Minibinder design against an SRPBCC family protein

The binder covered a surface of helices, strands and loops on an SRPBCC family protein from Alphaproteobacteria, where aromatic and aliphatic side chains lay among arginines and acidic residues.

Target sequence: MTDAIQKTIEIKAPVERVWGALTDHEEFGAWFRVRLDGPFVVGGMSRGRMTYPGYENYPWDARVLVMDAPRLFAFEWPHIEAPDEDPDRAAWTRVEFRLEPTPAGTRLTVTESGFDALPPDRRVEFMRRNEGGWAIQLENIKAHVAG

Starting design, a 64-residue minibinder with two helices: PRTPEERAEFEAEMAELYELMAEMLEEGEEKAAKGKPMSRQELFFFAIILHRYLELVREWERNQ

The predicted pose of the binder on its target:
Amino acid sequence: MTDAIQKTIEIKAPVERVWGALTDHEEFGAWFRVRLDGPFVVGGMSRGRMTYPGYENYPWDARVLVMDAPRLFAFEWPHIEAPDEDPDRAAWTRVEFRLEPTPAGTRLTVTESGFDALPPDRRVEFMRRNEGGWAIQLENIKAHVAG
Amino acid sequence: PRTPEERAEFEAEMAELYELMAEMLEEGEEKAAKGKPMSRQELFFFAIILHRYLELVREWERNQ
């Protein structure tokens, strides 16, 4: 049993196009449904707000870990429950996008890991819910690249 | 108009998303009773799931 979520999708586009959709902060925001304050910078914080209707005041925060073009983009993000919660005490999970060229385009794999830092009684539920969300987001980036 | 197979897949996705949302709302009510709100990431994924579900409901209504 892994303590990680892993979802894979096939995209009929070159690896460089998919990389652009992942790592250009305006493109990422379009399919992920966030408005990011600026570009991703390795070692820095990415900040923004959700763009889903009714959720526009909810923040996005992520620490950018890896941008190894065109194969690996990774960040970590905190599971903050209270407005005054210290982020340094929050559980953080790692989100990793790996791209592999294929004869028909690109295989994109998202992996979220680090759920063992969450309370054990919530871990399975968080993983199941995030797995559902990643499945949807992979279809969103596929549609974004197609359109 | 959908084929029977397309309709079954559509209804299965709707049911799956509904179950996920119901579980998240139930947990949210339990946490609220203890004064503990849902995390930002939980709310983020709830929004993603809810909006996909609403898209499916709207498509389903158009095909009635």

All structures and effects on binding were computed, not measured. Each variant was made from the running best, and substitutions refer to the binder.

1. Glu27Lys in helix 1 and Pro37Asp in the connecting loop left predicted affinity about level with the start, which had no reliably modelled binding position. Lys27 only grazed target Glu125, and Asp37 only grazed target Glu81 and Pro83. Neither substitution was kept.

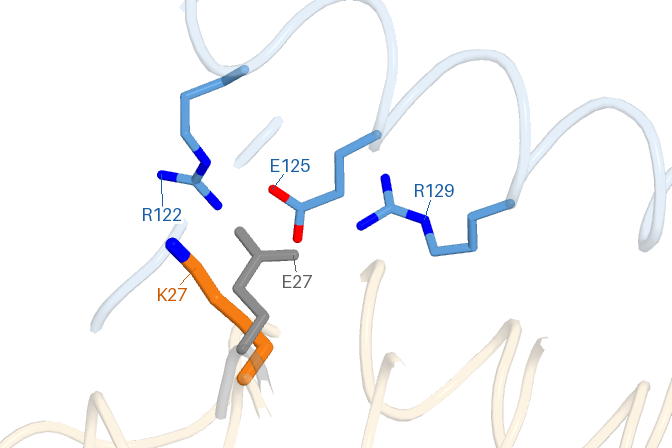
Glu27Lys with target Arg122, Glu125 and Arg129, showing the old side chain in gray, the new in orange and target residues in blue. Here and below, any dashes link polar atoms that lie close in one sampled model; the text counts only contacts that most of the models share.

2. Leu20Trp in helix 1 and Leu43Met in helix 2 were computed to be roughly neutral. Even with a bulky ring and a more flexible side chain, the binder had no clear placement, and the start remained the running best.

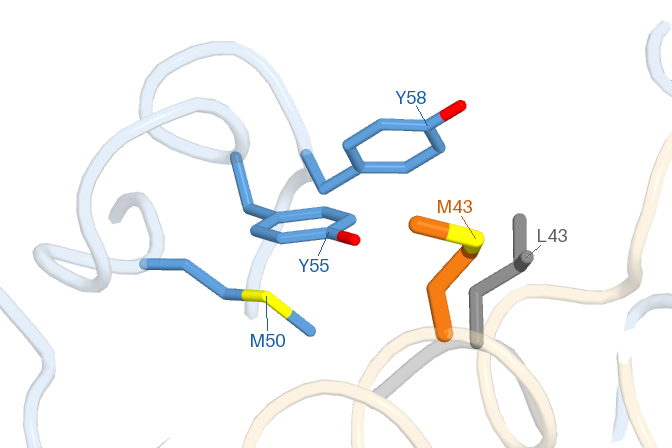
Leu43Met with target Met50, Tyr55 and Tyr58.

3. With Ser39Glu in the loop and Phe45Leu, Ile48Phe and Arg52Pro in helix 2, predicted affinity fell. There were no dependable contacts to explain this, although proline may have disturbed the helix.

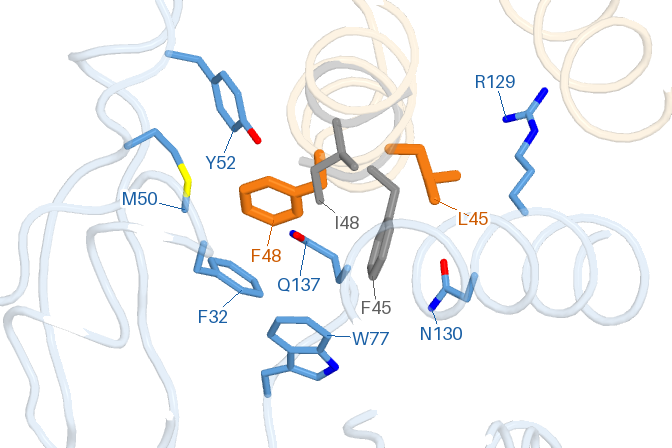
Ile48Phe and Phe45Leu with target Phe32, Tyr52, Arg129 and Asn130.

4. Glu27Arg and Leu43Glu made little difference to predicted binding. The altered charges did not settle the binder on the target, and the start was retained.

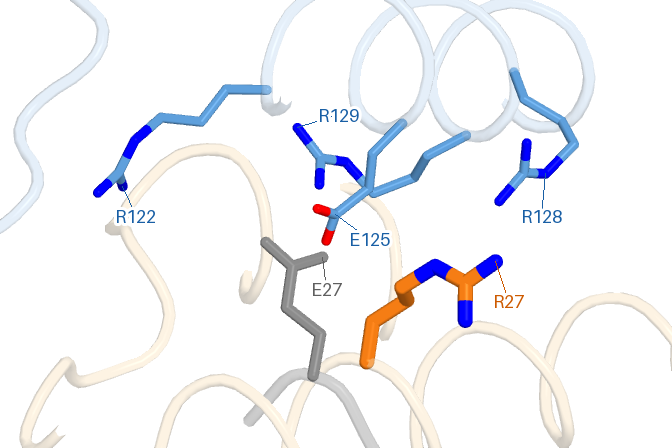
Glu27Arg with target Arg122, Glu125, Arg128 and Arg129.

5. The variant with Gln41Met, Leu43Met, Phe45Asn and Ile49Phe was predicted to bind far better and became the running best. Helix 2 now had a defined seat: Met41 lay against target Trp77, His79 and Asn130, and Met43 against target Tyr55 and Tyr58. Asn45 touched target Arg129 and hydrogen-bonded to Asn130, while Phe49 covered target Arg129, Gly132 and Ile136. Flexible methionines plausibly suited the aromatic rings, but no single substitution could be credited, and Leu43Met had not sufficed in variant 2.

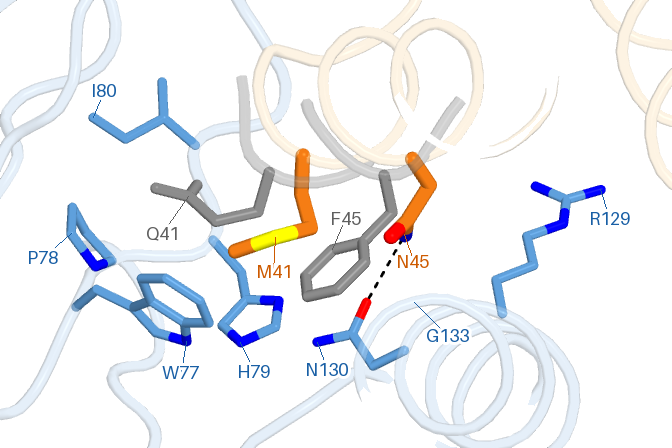
Gln41Met and Phe45Asn with target Trp77, His79, Arg129 and Asn130.

6. Glu27Tyr and Lys31Gln in helix 1 were computed to be unfavorable. Glu27 had formed salt bridges with target Arg122 and Arg129, whereas tyrosine reached only Arg122, through packing and a hydrogen bond. Gln31 removed a positive charge near that arginine but made no lasting contact. The lost bridges probably outweighed the relief.

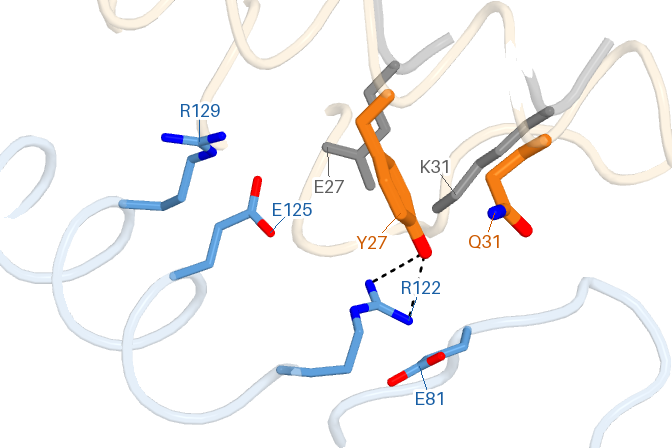
Glu27Tyr and Lys31Gln with target Glu81, Arg122, Glu125 and Arg129.

7. Predicted affinity fell with Pro37Gly and Phe44Ile. Glycine gave up the loop's contact with target Pro83. In helix 2, Phe44 had spanned target Val34, Met50 and Trp60, but isoleucine reached only Met50. Binder Glu42 also lost its salt bridge to target Arg129. These losses apparently exceeded the value of a new backbone hydrogen bond between binder Arg40 and target Ile80.

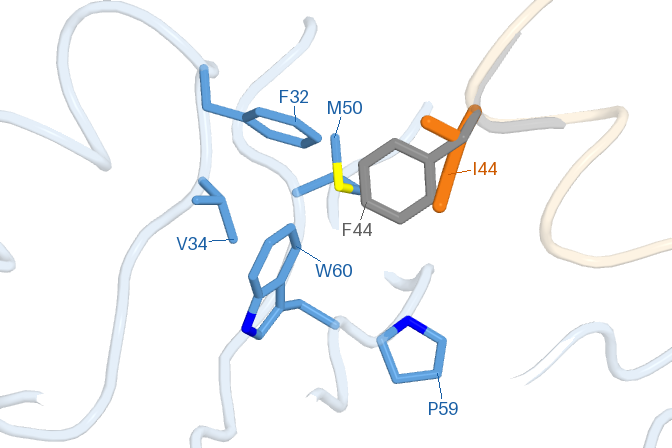
Phe44Ile with target Phe32, Val34, Met50 and Trp60.

8. Phe44Leu and Trp60Arg raised predicted affinity, and both were carried forward. Leu44 kept target Met50 and exchanged target Val34 and Trp60 for Phe32 and Trp77, perhaps fitting more comfortably among the rings. The gain came although binder Met41 lost target Asn130 and binder Glu42 lost its bridge to target Arg129. Binder position 60 made no persistent contact before or after, but an indirect contribution remained possible.

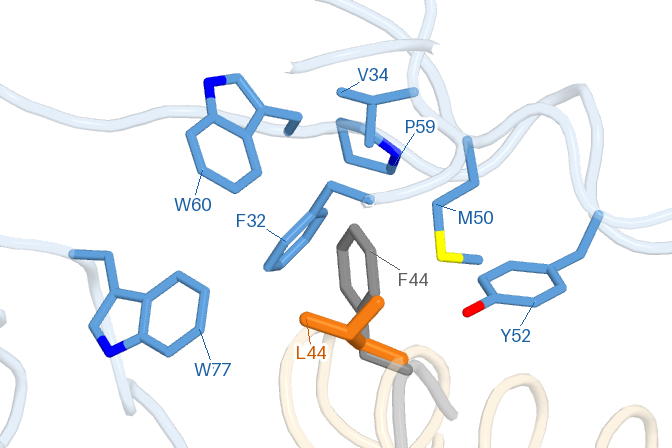
Phe44Leu with target Phe32, Val34, Met50, Trp60 and Trp77.

9. Lys31Leu and Ile48Gln left predicted affinity about the same and were not kept. Leu31 removed the like charge near target Arg122. Gln48 retained target Tyr52 and Gln137 and added a hydrogen bond to the latter, but lost Ile136. Binder Glu42 regained its bridge to target Arg129. Polar gains may have balanced the lost hydrophobic contact.

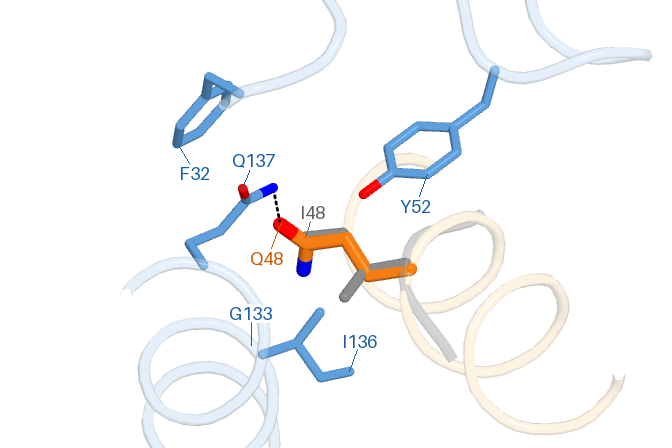
Ile48Gln with target Tyr52, Ile136 and Gln137.

10. Met41Ile, Leu44Val, Ala47Ile and Phe49Asn were computed to be highly unfavorable. The binder could no longer be placed reliably. All four original residues had packed against the target, Ala47 against its Tyr52 and Tyr55. Three β-branched side chains may have strained helix 2 or its fit, while asparagine removed a broad nonpolar surface.

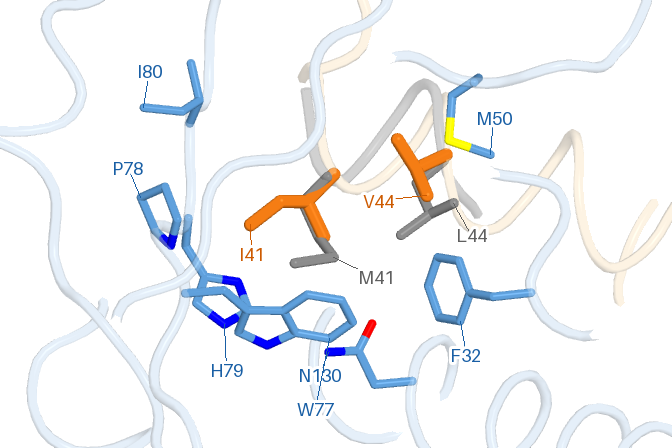
Met41Ile and Leu44Val with target Phe32, Met50, Trp77 and His79.

11. Predicted affinity rose with Phe10Leu and Glu42Asp, giving a new running best. In helix 2, Glu42 had bridged only to target Arg122, whereas the shorter aspartate engaged both Arg122 and Arg129. Binder Arg40 gained packing and a backbone hydrogen bond with target Ile80, and Met41 recovered target Asn130, though binder Phe46 left target Tyr55. Position 10 in helix 1 had no stable contact, so charge pairing was the likelier, though unisolated, cause.

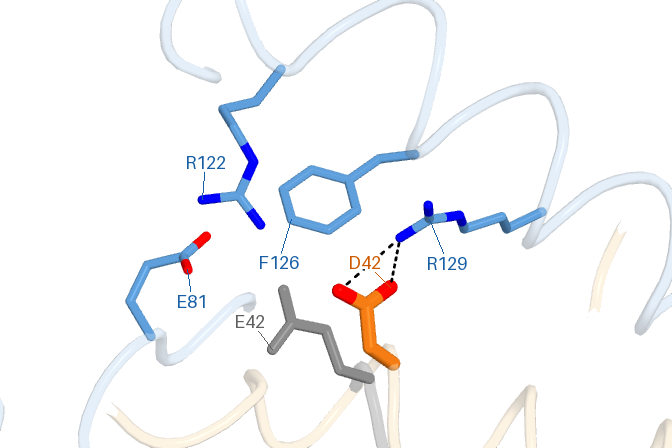
Glu42Asp with target Glu81, Arg122, Phe126 and Arg129.

12. With Leu10Phe, Met41Gln, Asp42Glu and Met43Leu, the binder was predicted to bind far worse. Glu42 lost both of the aspartate's salt bridges and merely brushed target Phe126. Bridges from binder Glu27 to target Arg122 and binder Lys31 to target Glu81 also vanished. Gln41 lost target Asn130, while Leu43 kept target Tyr55 and Tyr58. The fall exceeded the preceding gain, suggesting that one or both methionines also mattered.

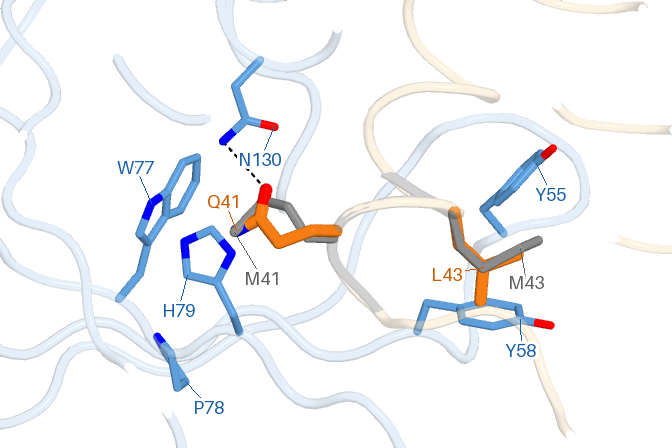
Met41Gln and Met43Leu with target Tyr55, Tyr58, Trp77 and His79.

13. Ala33Lys and Ala47Leu were computed to be about neutral and were not adopted. Position 33 in helix 1 had no regular partner, and Leu47 met target Tyr52 and Tyr55 just as alanine had. Binder His51 gained a hydrogen bond to target Arg33, but Ile48 lost target Tyr52. The extra bulk seemed tolerated without benefit.

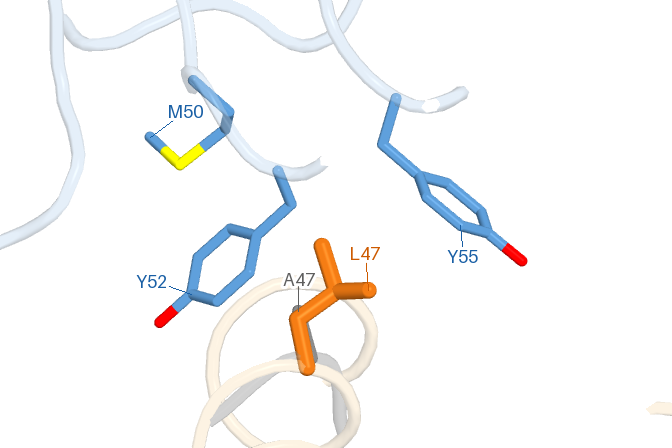
Ala47Leu with target Met50, Tyr52 and Tyr55.

14. Pro37Gly, Met41Gln, Ala47Gly and Leu54Lys lowered predicted affinity. Gln41 kept target Trp77 and His79 and hydrogen-bonded to Asn130, and position 54 in helix 2 remained without a lasting contact. The glycines gave up packing against target Pro83, Tyr52 and Tyr55 and may have loosened the backbone, which could account for the decline.

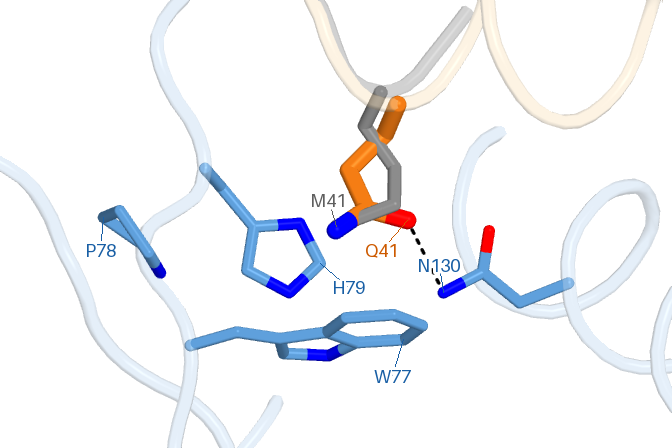
Met41Gln with target Trp77, Pro78, His79 and Asn130.

15. The variant carrying Glu23Tyr, Arg40Gln, Leu44Ile and Leu50Lys was predicted to bind worse. In helix 1, Tyr23 forfeited salt bridges to target Arg128 and Arg129. Gln40 lost the bridge to target Asp61 and the contacts with Ile80, and only skimmed Pro59. Ile44 kept target Met50 alone, while position 50 of the binder stayed marginal beside target Tyr55. Any of these losses could have contributed.

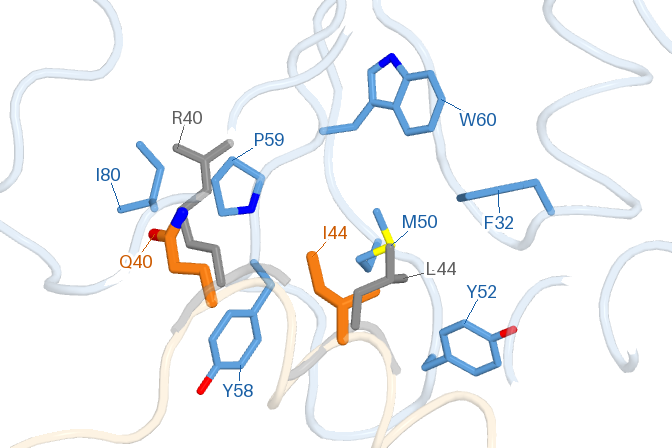
Arg40Gln and Leu44Ile with target Phe32, Met50, Pro59 and Ile80.

16. Predicted affinity fell sharply with Glu27Arg and Leu44Ile. Arg27 paired with target Glu125, but gave up the bridges to target Arg122 and Arg129 and put a positive charge beside Arg122. Ile44 again lost target Phe32 and Trp77. Repulsion and poorer packing probably acted together.

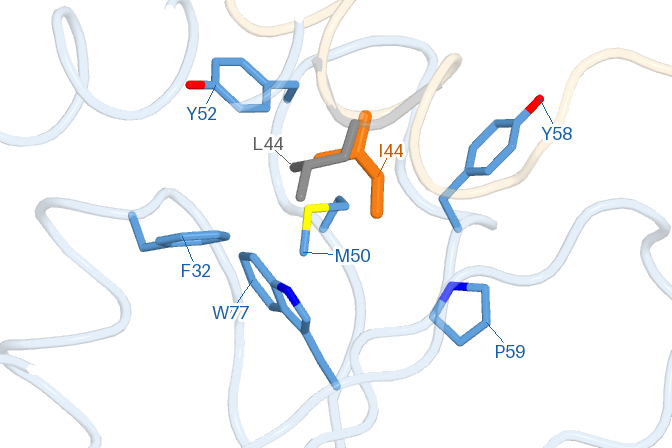
Leu44Ile with target Phe32, Met50 and Trp77.

The best design overall was variant 11, predicted to bind far better than the start and with a confidently modelled interface. It carried Phe10Leu, Gln41Met, Glu42Asp, Leu43Met, Phe44Leu, Phe45Asn, Ile49Phe and Trp60Arg.

Final sequence: PRTPEERAELEAEMAELYELMAEMLEEGEEKAAKGKPMSRMDMLNFAIFLHRYLELVRERERNQ

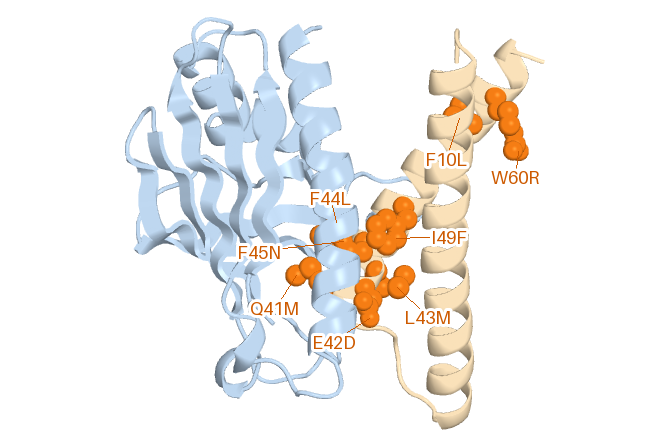
The final complex, with the target pale blue, the binder pale orange and side chains that differ from the start as orange spheres.

The predictions favored a largely nonpolar face on helix 2: Met41 against target Trp77 and His79, Met43 against target Tyr55 and Tyr58, Leu44 among target Phe32, Met50 and Trp77, and Phe49 over target Ile136, with Asn45 hydrogen-bonding to target Asn130. Binder position 47 accepted alanine or leucine, and position 48 isoleucine or glutamine. Around this face, they favored acidic side chains at binder positions 23, 27 and 42 opposite target Arg122, Arg128 and Arg129, along with Arg40 for target Asp61 and Pro37 for target Pro83.

They disfavored variants with isoleucine or valine at binder position 44, glycine at 37 or 47, proline at 52, or, once the binder was seated, no acid at 23 or 27. Since every variant combined substitutions, these individual preferences remained inferences.